# Mutating an antibody Fv against shikimate kinase

The antibody fragment studied here covers a patch of helix, strand and loop on the shikimate kinase of *Methanomethylovorans*. The patch combines a helix bearing arginine and lysine side chains, a strand carrying aspartates, and a partly nonpolar surface where another helix runs into a loop. All structures and effects described below are computed predictions, plausible but unverified by experiment.

Target sequence: MNITMIGMPGSGKTSIGREVARILECDFVDIDQLVRKKAGLSLQDIIDTEGDEALVKMEEKIVVGLKINDRMVISPGGSIVYSDKAMNYLKEKTIIIFLHTPLSRVKQQINNQDSRGIVGLKGRSFEILFAERFPLYQKYADMSIDIGDRDTISSVAAKIVEAVRYVPEK

Starting antibody: VH: EVKLLESGGGLVQPGGSLKLSCAASGFTSRYRDMNWVRQAPGKGLEWIGEIELILDEINYTPSLKDKFIISRDNAKNTLYLQMIKVRSEDTALYYCVRIGLDPYWFESWGQGTLVTVSA VL: QAVVTQESALTTSPGETVTLTCRSSTGAVTTSHYANWVQEKPDHLFTGLIGGTSNRIPGVPARFSGSLIGDKAALTITGAQTEDEAIYFCALLYKMLWVFGGGTKLTVL

Numbering is sequential along each chain. Antibody residues are marked heavy or light; all others belong to the target.

Initially, heavy Asp33, Glu50, Glu52 and Glu57 form an acidic cluster around the target's Lys37 and Lys38. Heavy CDR2 also covers Ile62, Gly65 and Leu66, heavy CDR3 reaches Arg18 and Asp27, and light CDR1 meets Arg36. Each mutant is made from, and compared with, the parent, meaning the best design so far.

## Mutant 1: heavy L101Y and heavy D102L

Heavy Leu101 rests against Asp27. Heavy Asp102 forms a salt bridge with Arg18, hydrogen-bonds to Gln33 and touches Phe28, close to the like-charged Asp30. Predicted affinity falls far below that of the parent, which is kept. The mutant has no reliable placement, so lost polar pairing is only a possible cause.

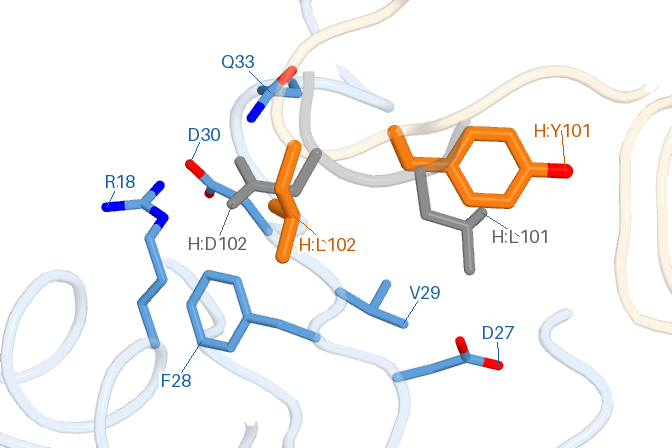
Heavy L101Y and D102L laid onto the parent's pose, with old side chains gray, new ones orange, and target residues including Arg18, Asp27 and Gln33 blue. Dashes in these pictures mark polar contacts in a single prediction; the discussion ignores those that don't recur across predictions.

## Mutant 2: heavy R32K and light S32Q

Heavy Arg32 pairs with Asp27, while light Ser32 grazes Gly40, Leu41 and Ser42. The mutations are expected to leave the complex about as strong, and the parent stays. Lysine preserves the salt bridge, and glutamine hydrogen-bonds to Arg36 and the Leu41 backbone. Heavy Tyr31, however, leaves Lys67, Asn69 and Met72, perhaps offsetting the gains.

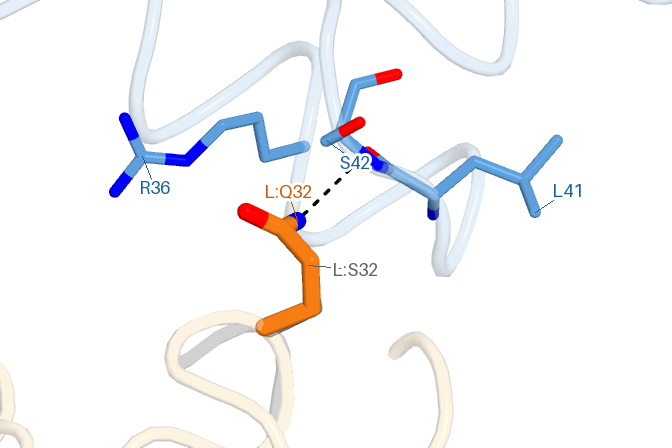
Light S32Q beside target Arg36, Leu41 and Ser42.

## Mutant 3: heavy D102I and light Y34F

Heavy Asp102 pairs with Arg18, and light Tyr34 hydrogen-bonds to Arg36 and the Gln33 backbone. The computed outcome is strongly negative for binding, and the mutant is discarded. No dependable pose emerges. Both mutations remove polar groups, but their effects cannot be separated.

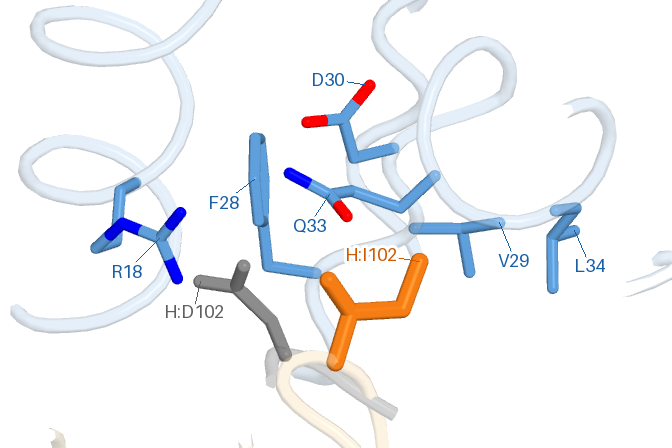
Heavy D102I with target Arg18, Phe28, Asp30 and Gln33.

## Mutant 4: heavy R32N and heavy Y104Q

Heavy Arg32 bridges to Asp27, and heavy Tyr104 lies against Leu34 and Lys37. After these mutations, the antibody is predicted to hold on far more loosely, so the parent stands. Its new contacts are uncertain; losing the positive charge, the ring's packing or both may be responsible.

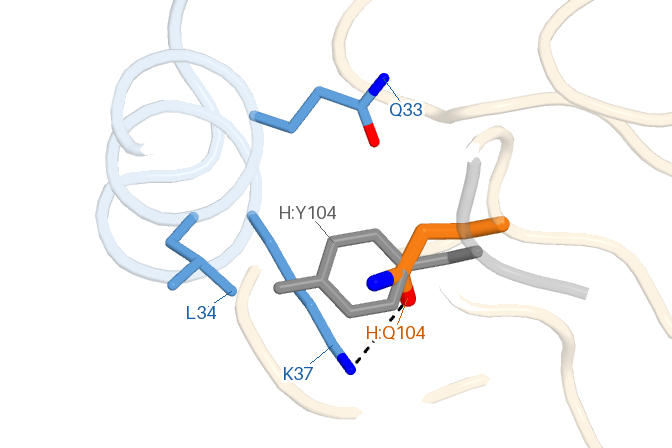
Heavy Y104Q with target Gln33, Leu34 and Lys37.

## Mutant 5: heavy Y104F and light Y34P

Heavy Tyr104 touches Leu34 and Lys37, while light Tyr34 hydrogen-bonds to Gln33 and Arg36. Predicted affinity improves, and this mutant becomes the parent.

Heavy Phe104 keeps the old packing, extends it to Gln33 and gains a backbone hydrogen bond there. Gln33 also trades its bond with heavy Asp102 for one with the heavy Leu101 backbone. Light Pro34 makes no lasting contact. A better-seated heavy CDR3 may outweigh the lost light-chain bonds, although neither mutation is tested alone.

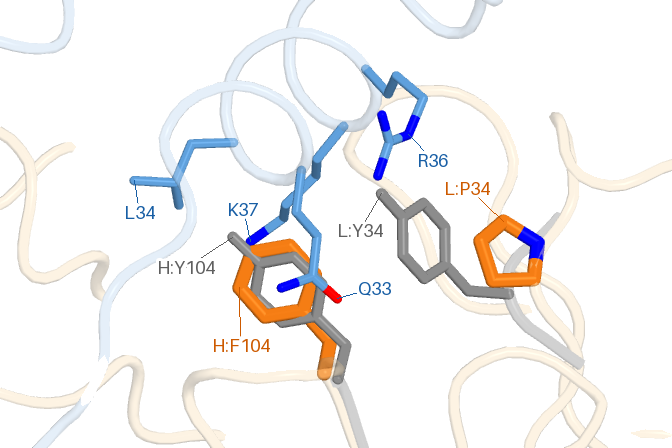
Heavy Y104F and light Y34P with target Gln33, Leu34, Arg36 and Lys37.

## Mutant 6: heavy L101G and heavy P103Y

Heavy Leu101 touches Asp27 and bonds through its backbone to Gln33, which heavy Pro103 only brushes. These mutations are expected to weaken the complex greatly and are not kept. Glycine retains just the backbone bond, and tyrosine adds little contact. The antibody shifts, separating heavy Arg32 from Asp27. Adding glycine and removing proline may loosen the loop.

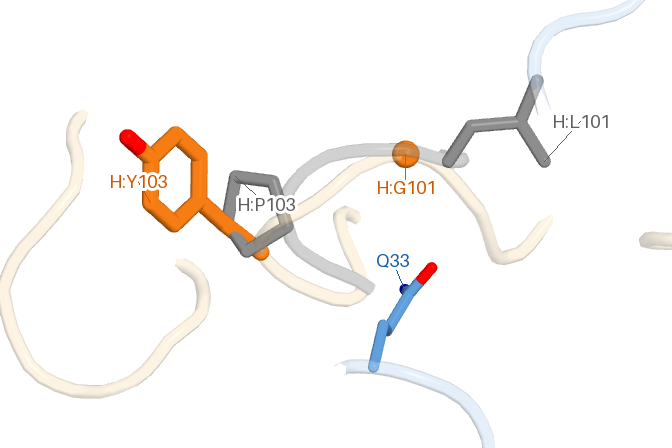
Heavy L101G and P103Y near target Gln33, with the parent laid onto the new pose.

## Mutant 7: light S32D

In the current parent, light Ser32 hydrogen-bonds to the Ser42 backbone. The computed outcome is positive for binding, and the mutation is carried forward.

Aspartate forms a salt bridge with Arg36 while staying against Ser42. As the only mutation, it earns the credit. The charge pair probably outweighs both its proximity to Asp45 and the loss of the heavy CDR3 backbone bonds to Gln33.

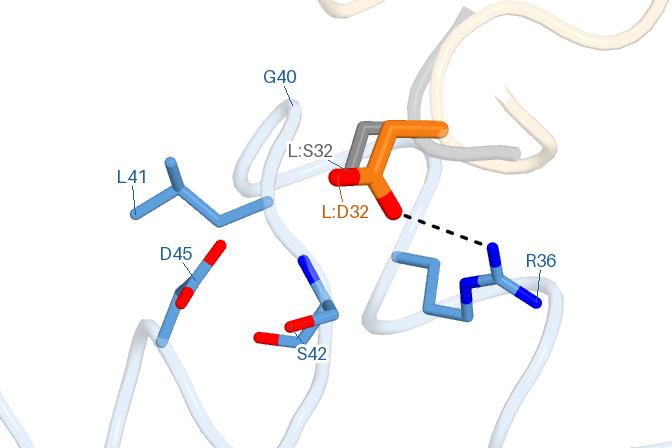
Light S32D among target Arg36, Ser42 and Asp45.

## Mutant 8: light P34F and light M96G

Light Pro34 has no steady partner. Light Met96 lies against Lys37 and Lys38, with a backbone-to-backbone hydrogen bond to Lys37. The mutant is predicted to hold the target more tightly and becomes the parent.

Phenylalanine packs against Arg36 and Lys37, whose long aliphatic stems suit a ring, and glycine keeps the backbone bond. Heavy Glu52 loses its bridge to Lys37. The added packing plausibly helps, but removing methionine may also contribute.

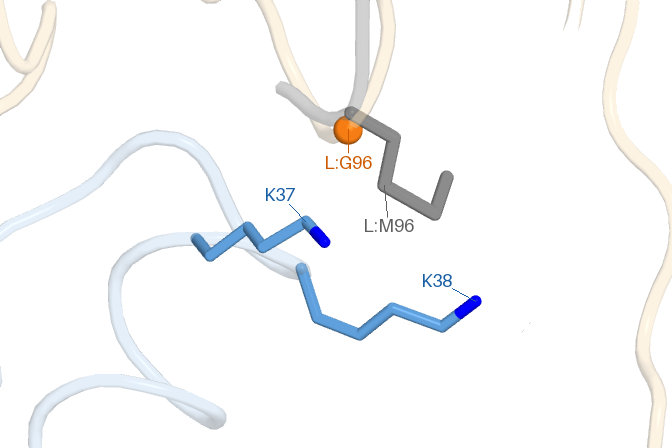
Light M96G beside target Lys37 and Lys38.

## Mutant 9: heavy E50W and heavy D102S

Heavy Glu50 pairs with Lys37, and heavy Asp102 with Arg18. Predicted affinity diminishes, so the parent remains. Tryptophan leans on Lys37, which regains heavy Glu52 as a partner. Serine bonds through its backbone to Arg18 and also to the Phe28 and Asp30 backbones. These contacts apparently fail to compensate for the salt bridges removed.

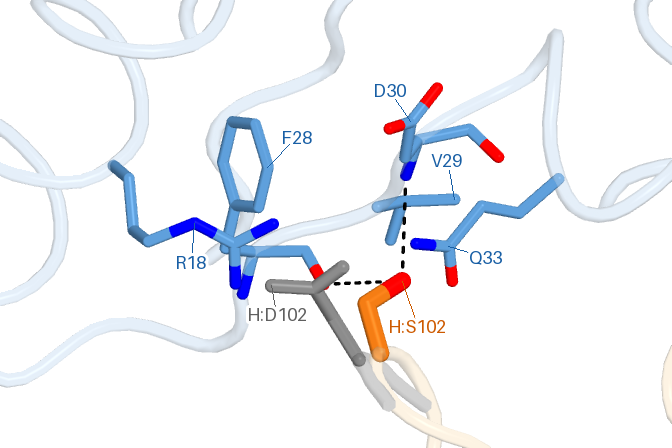
Heavy D102S with target Arg18, Phe28 and Asp30.

## Mutant 10: heavy F104I

Heavy Phe104 covers Gln33, Leu34 and Lys37. The mutation is expected to leave binding essentially unchanged and is not adopted. Isoleucine loses Leu34 but keeps the other partners, while heavy Glu52 regains Lys37 and heavy Asp102 regains Gln33. Nonpolar bulk seems sufficient here without a ring.

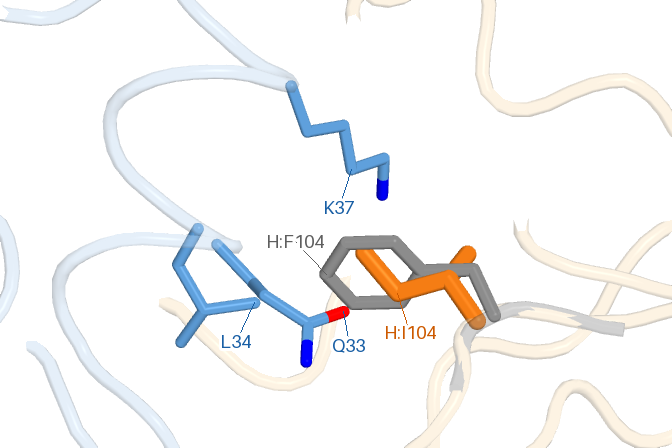
Heavy F104I with target Gln33, Leu34 and Lys37.

## Mutant 11: heavy I54Q and light F34K

Heavy Ile54 sits on Ile62, Gly65 and Leu66, and light Phe34 on Arg36 and Lys37. The computed outcome is sharply negative for binding, leaving the parent in place. In a shifted pose, glutamine exchanges its packing for a backbone bond to Lys67. Lysine bonds to Gln33 but lies near Arg36. Lost nonpolar contact and charge repulsion could both contribute.

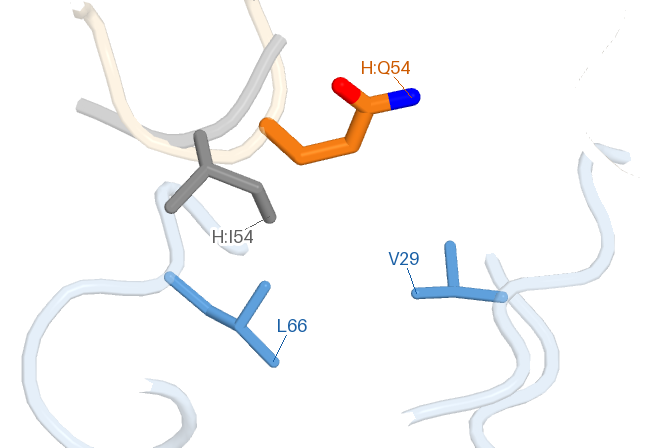
Heavy I54Q near target Val29 and Leu66, with the parent laid onto the new pose.

## Mutant 12: heavy L55K

Heavy Leu55 touches Gly65, and their backbones share a hydrogen bond. The mutant is predicted to hold on about as tightly as the parent, which is retained. Lysine preserves these contacts, suggesting that the backbone matters more here than the side chain.

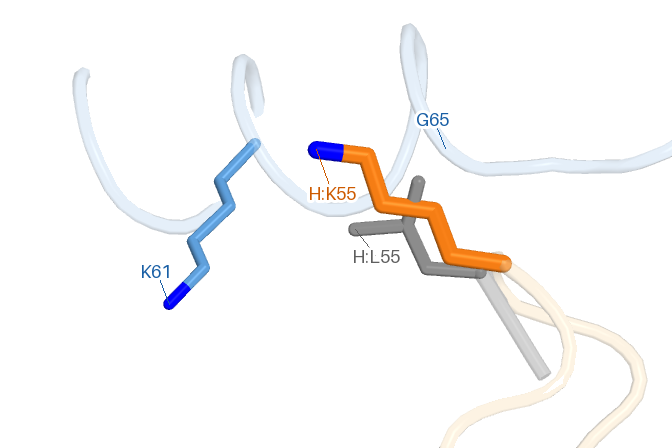
Heavy L55K near target Lys61 and Gly65.

## Mutant 13: heavy L53H and light F34Y

Heavy Leu53 contacts Leu66 and Lys67, while light Phe34 contacts Arg36 and Lys37. Predicted affinity drops steeply, and the mutant is set aside. Histidine scarcely reaches Lys67, heavy Leu55 loses its bond to Gly65, and heavy Glu52 loses Lys38. Tyrosine touches Lys37 and bonds to Gln33, but leaves Arg36. Disturbance of heavy CDR2 is a plausible cause, though the tyrosine may share the blame.

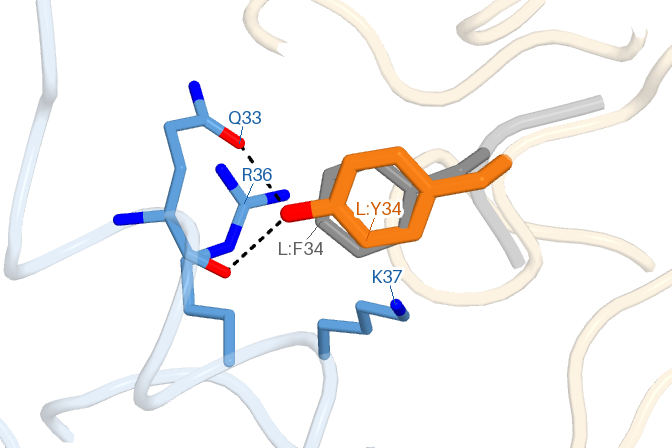
Light F34Y with target Gln33, Arg36 and Lys37.

## Mutant 14: heavy I54V

Heavy Ile54 spans Ile62, Gly65 and Leu66. The computed outcome is flat for binding, so isoleucine stays. Valine gives up Leu66 but still reaches Ile62 and Gly65, which appears to be enough.

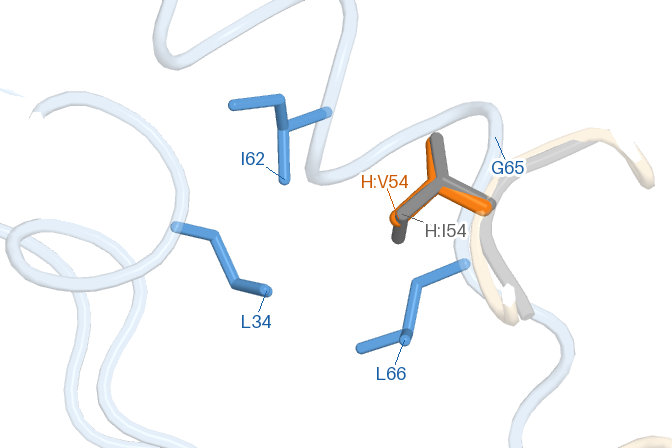
Heavy I54V with target Ile62, Gly65 and Leu66.

## Mutant 15: heavy D33K and heavy E57D

Heavy Asp33 pairs with Lys37, and heavy Glu57 with Lys38. The mutant is predicted to hold on more loosely and is dropped. The shorter acid still bridges to Lys38, but the new lysine faces Lys37. The pose shifts, and heavy Tyr31 loses its packing. Charge reversal is the likelier cause, although it is not tested separately.

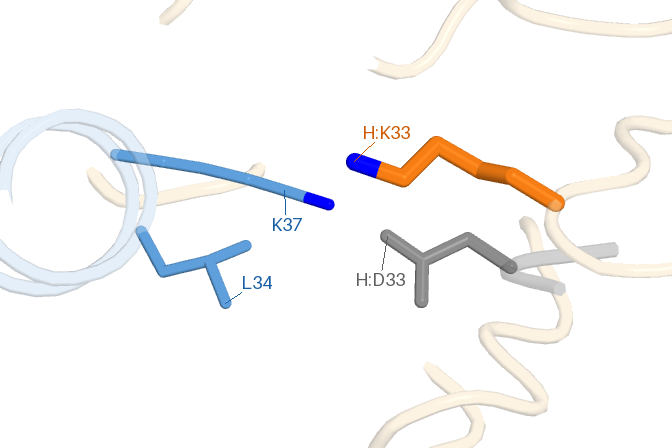
Heavy D33K beside target Leu34 and Lys37.

## Mutant 16: light K95S

Light Lys95 only skims the stretch from Lys37 to Gly40. Predicted affinity is retained, and the parent is unchanged. Serine adds a hydrogen bond to the Ala39 backbone, perhaps merely replacing one made with water.

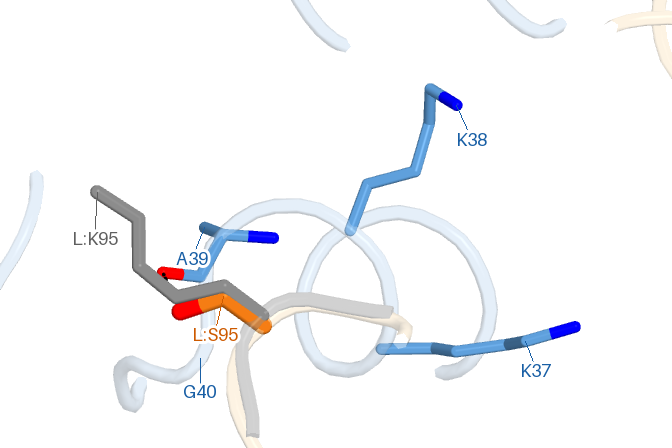
Light K95S near target Lys37, Lys38, Ala39 and Gly40.

## The resulting antibody

Mutant 8 is the best design overall, with predicted binding far stronger than at the start and a confidently modelled interface. Relative to the starting antibody, it carries heavy Y104F and light S32D, Y34F and M96G.

Final antibody: VH: EVKLLESGGGLVQPGGSLKLSCAASGFTSRYRDMNWVRQAPGKGLEWIGEIELILDEINYTPSLKDKFIISRDNAKNTLYLQMIKVRSEDTALYYCVRIGLDPFWFESWGQGTLVTVSA VL: QAVVTQESALTTSPGETVTLTCRSSTGAVTTDHFANWVQEKPDHLFTGLIGGTSNRIPGVPARFSGSLIGDKAALTITGAQTEDEAIYFCALLYKGLWVFGGGTKLTVL

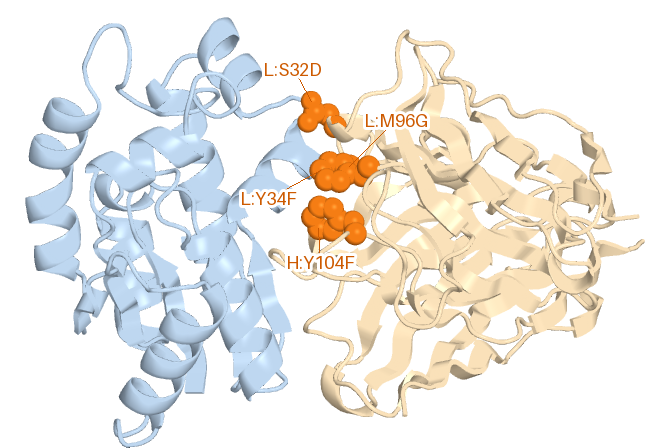
The final complex, with the target pale blue, the antibody pale orange and side chains that differ from the start as orange spheres.

## What this target wants from a binder

The predictions favor complementary charges: acids at heavy 33 and 50 for Lys37, heavy 52 and 57 for Lys38, heavy 102 for Arg18 and light 32 for Arg36. The last has the most direct support. Opposite Asp27, heavy 32 appears to accept arginine or lysine.

They also favor nonpolar packing, with phenylalanine or isoleucine at heavy 104, phenylalanine at light 34, leucine at heavy 53 and isoleucine or valine at heavy 54. Heavy Tyr31, never varied, covers the area around Lys67. Heavy 55 and light 96 supply backbone bonds and, like light 95, tolerate the substitutions tried.

The changes to avoid are inferred from paired mutations, so each is less certain. The predictions disfavor positive charges facing Arg36 or Lys37, removal of the acid at heavy 102, polar replacements at heavy 53, 54 or 104, and mutations likely to loosen heavy CDR3.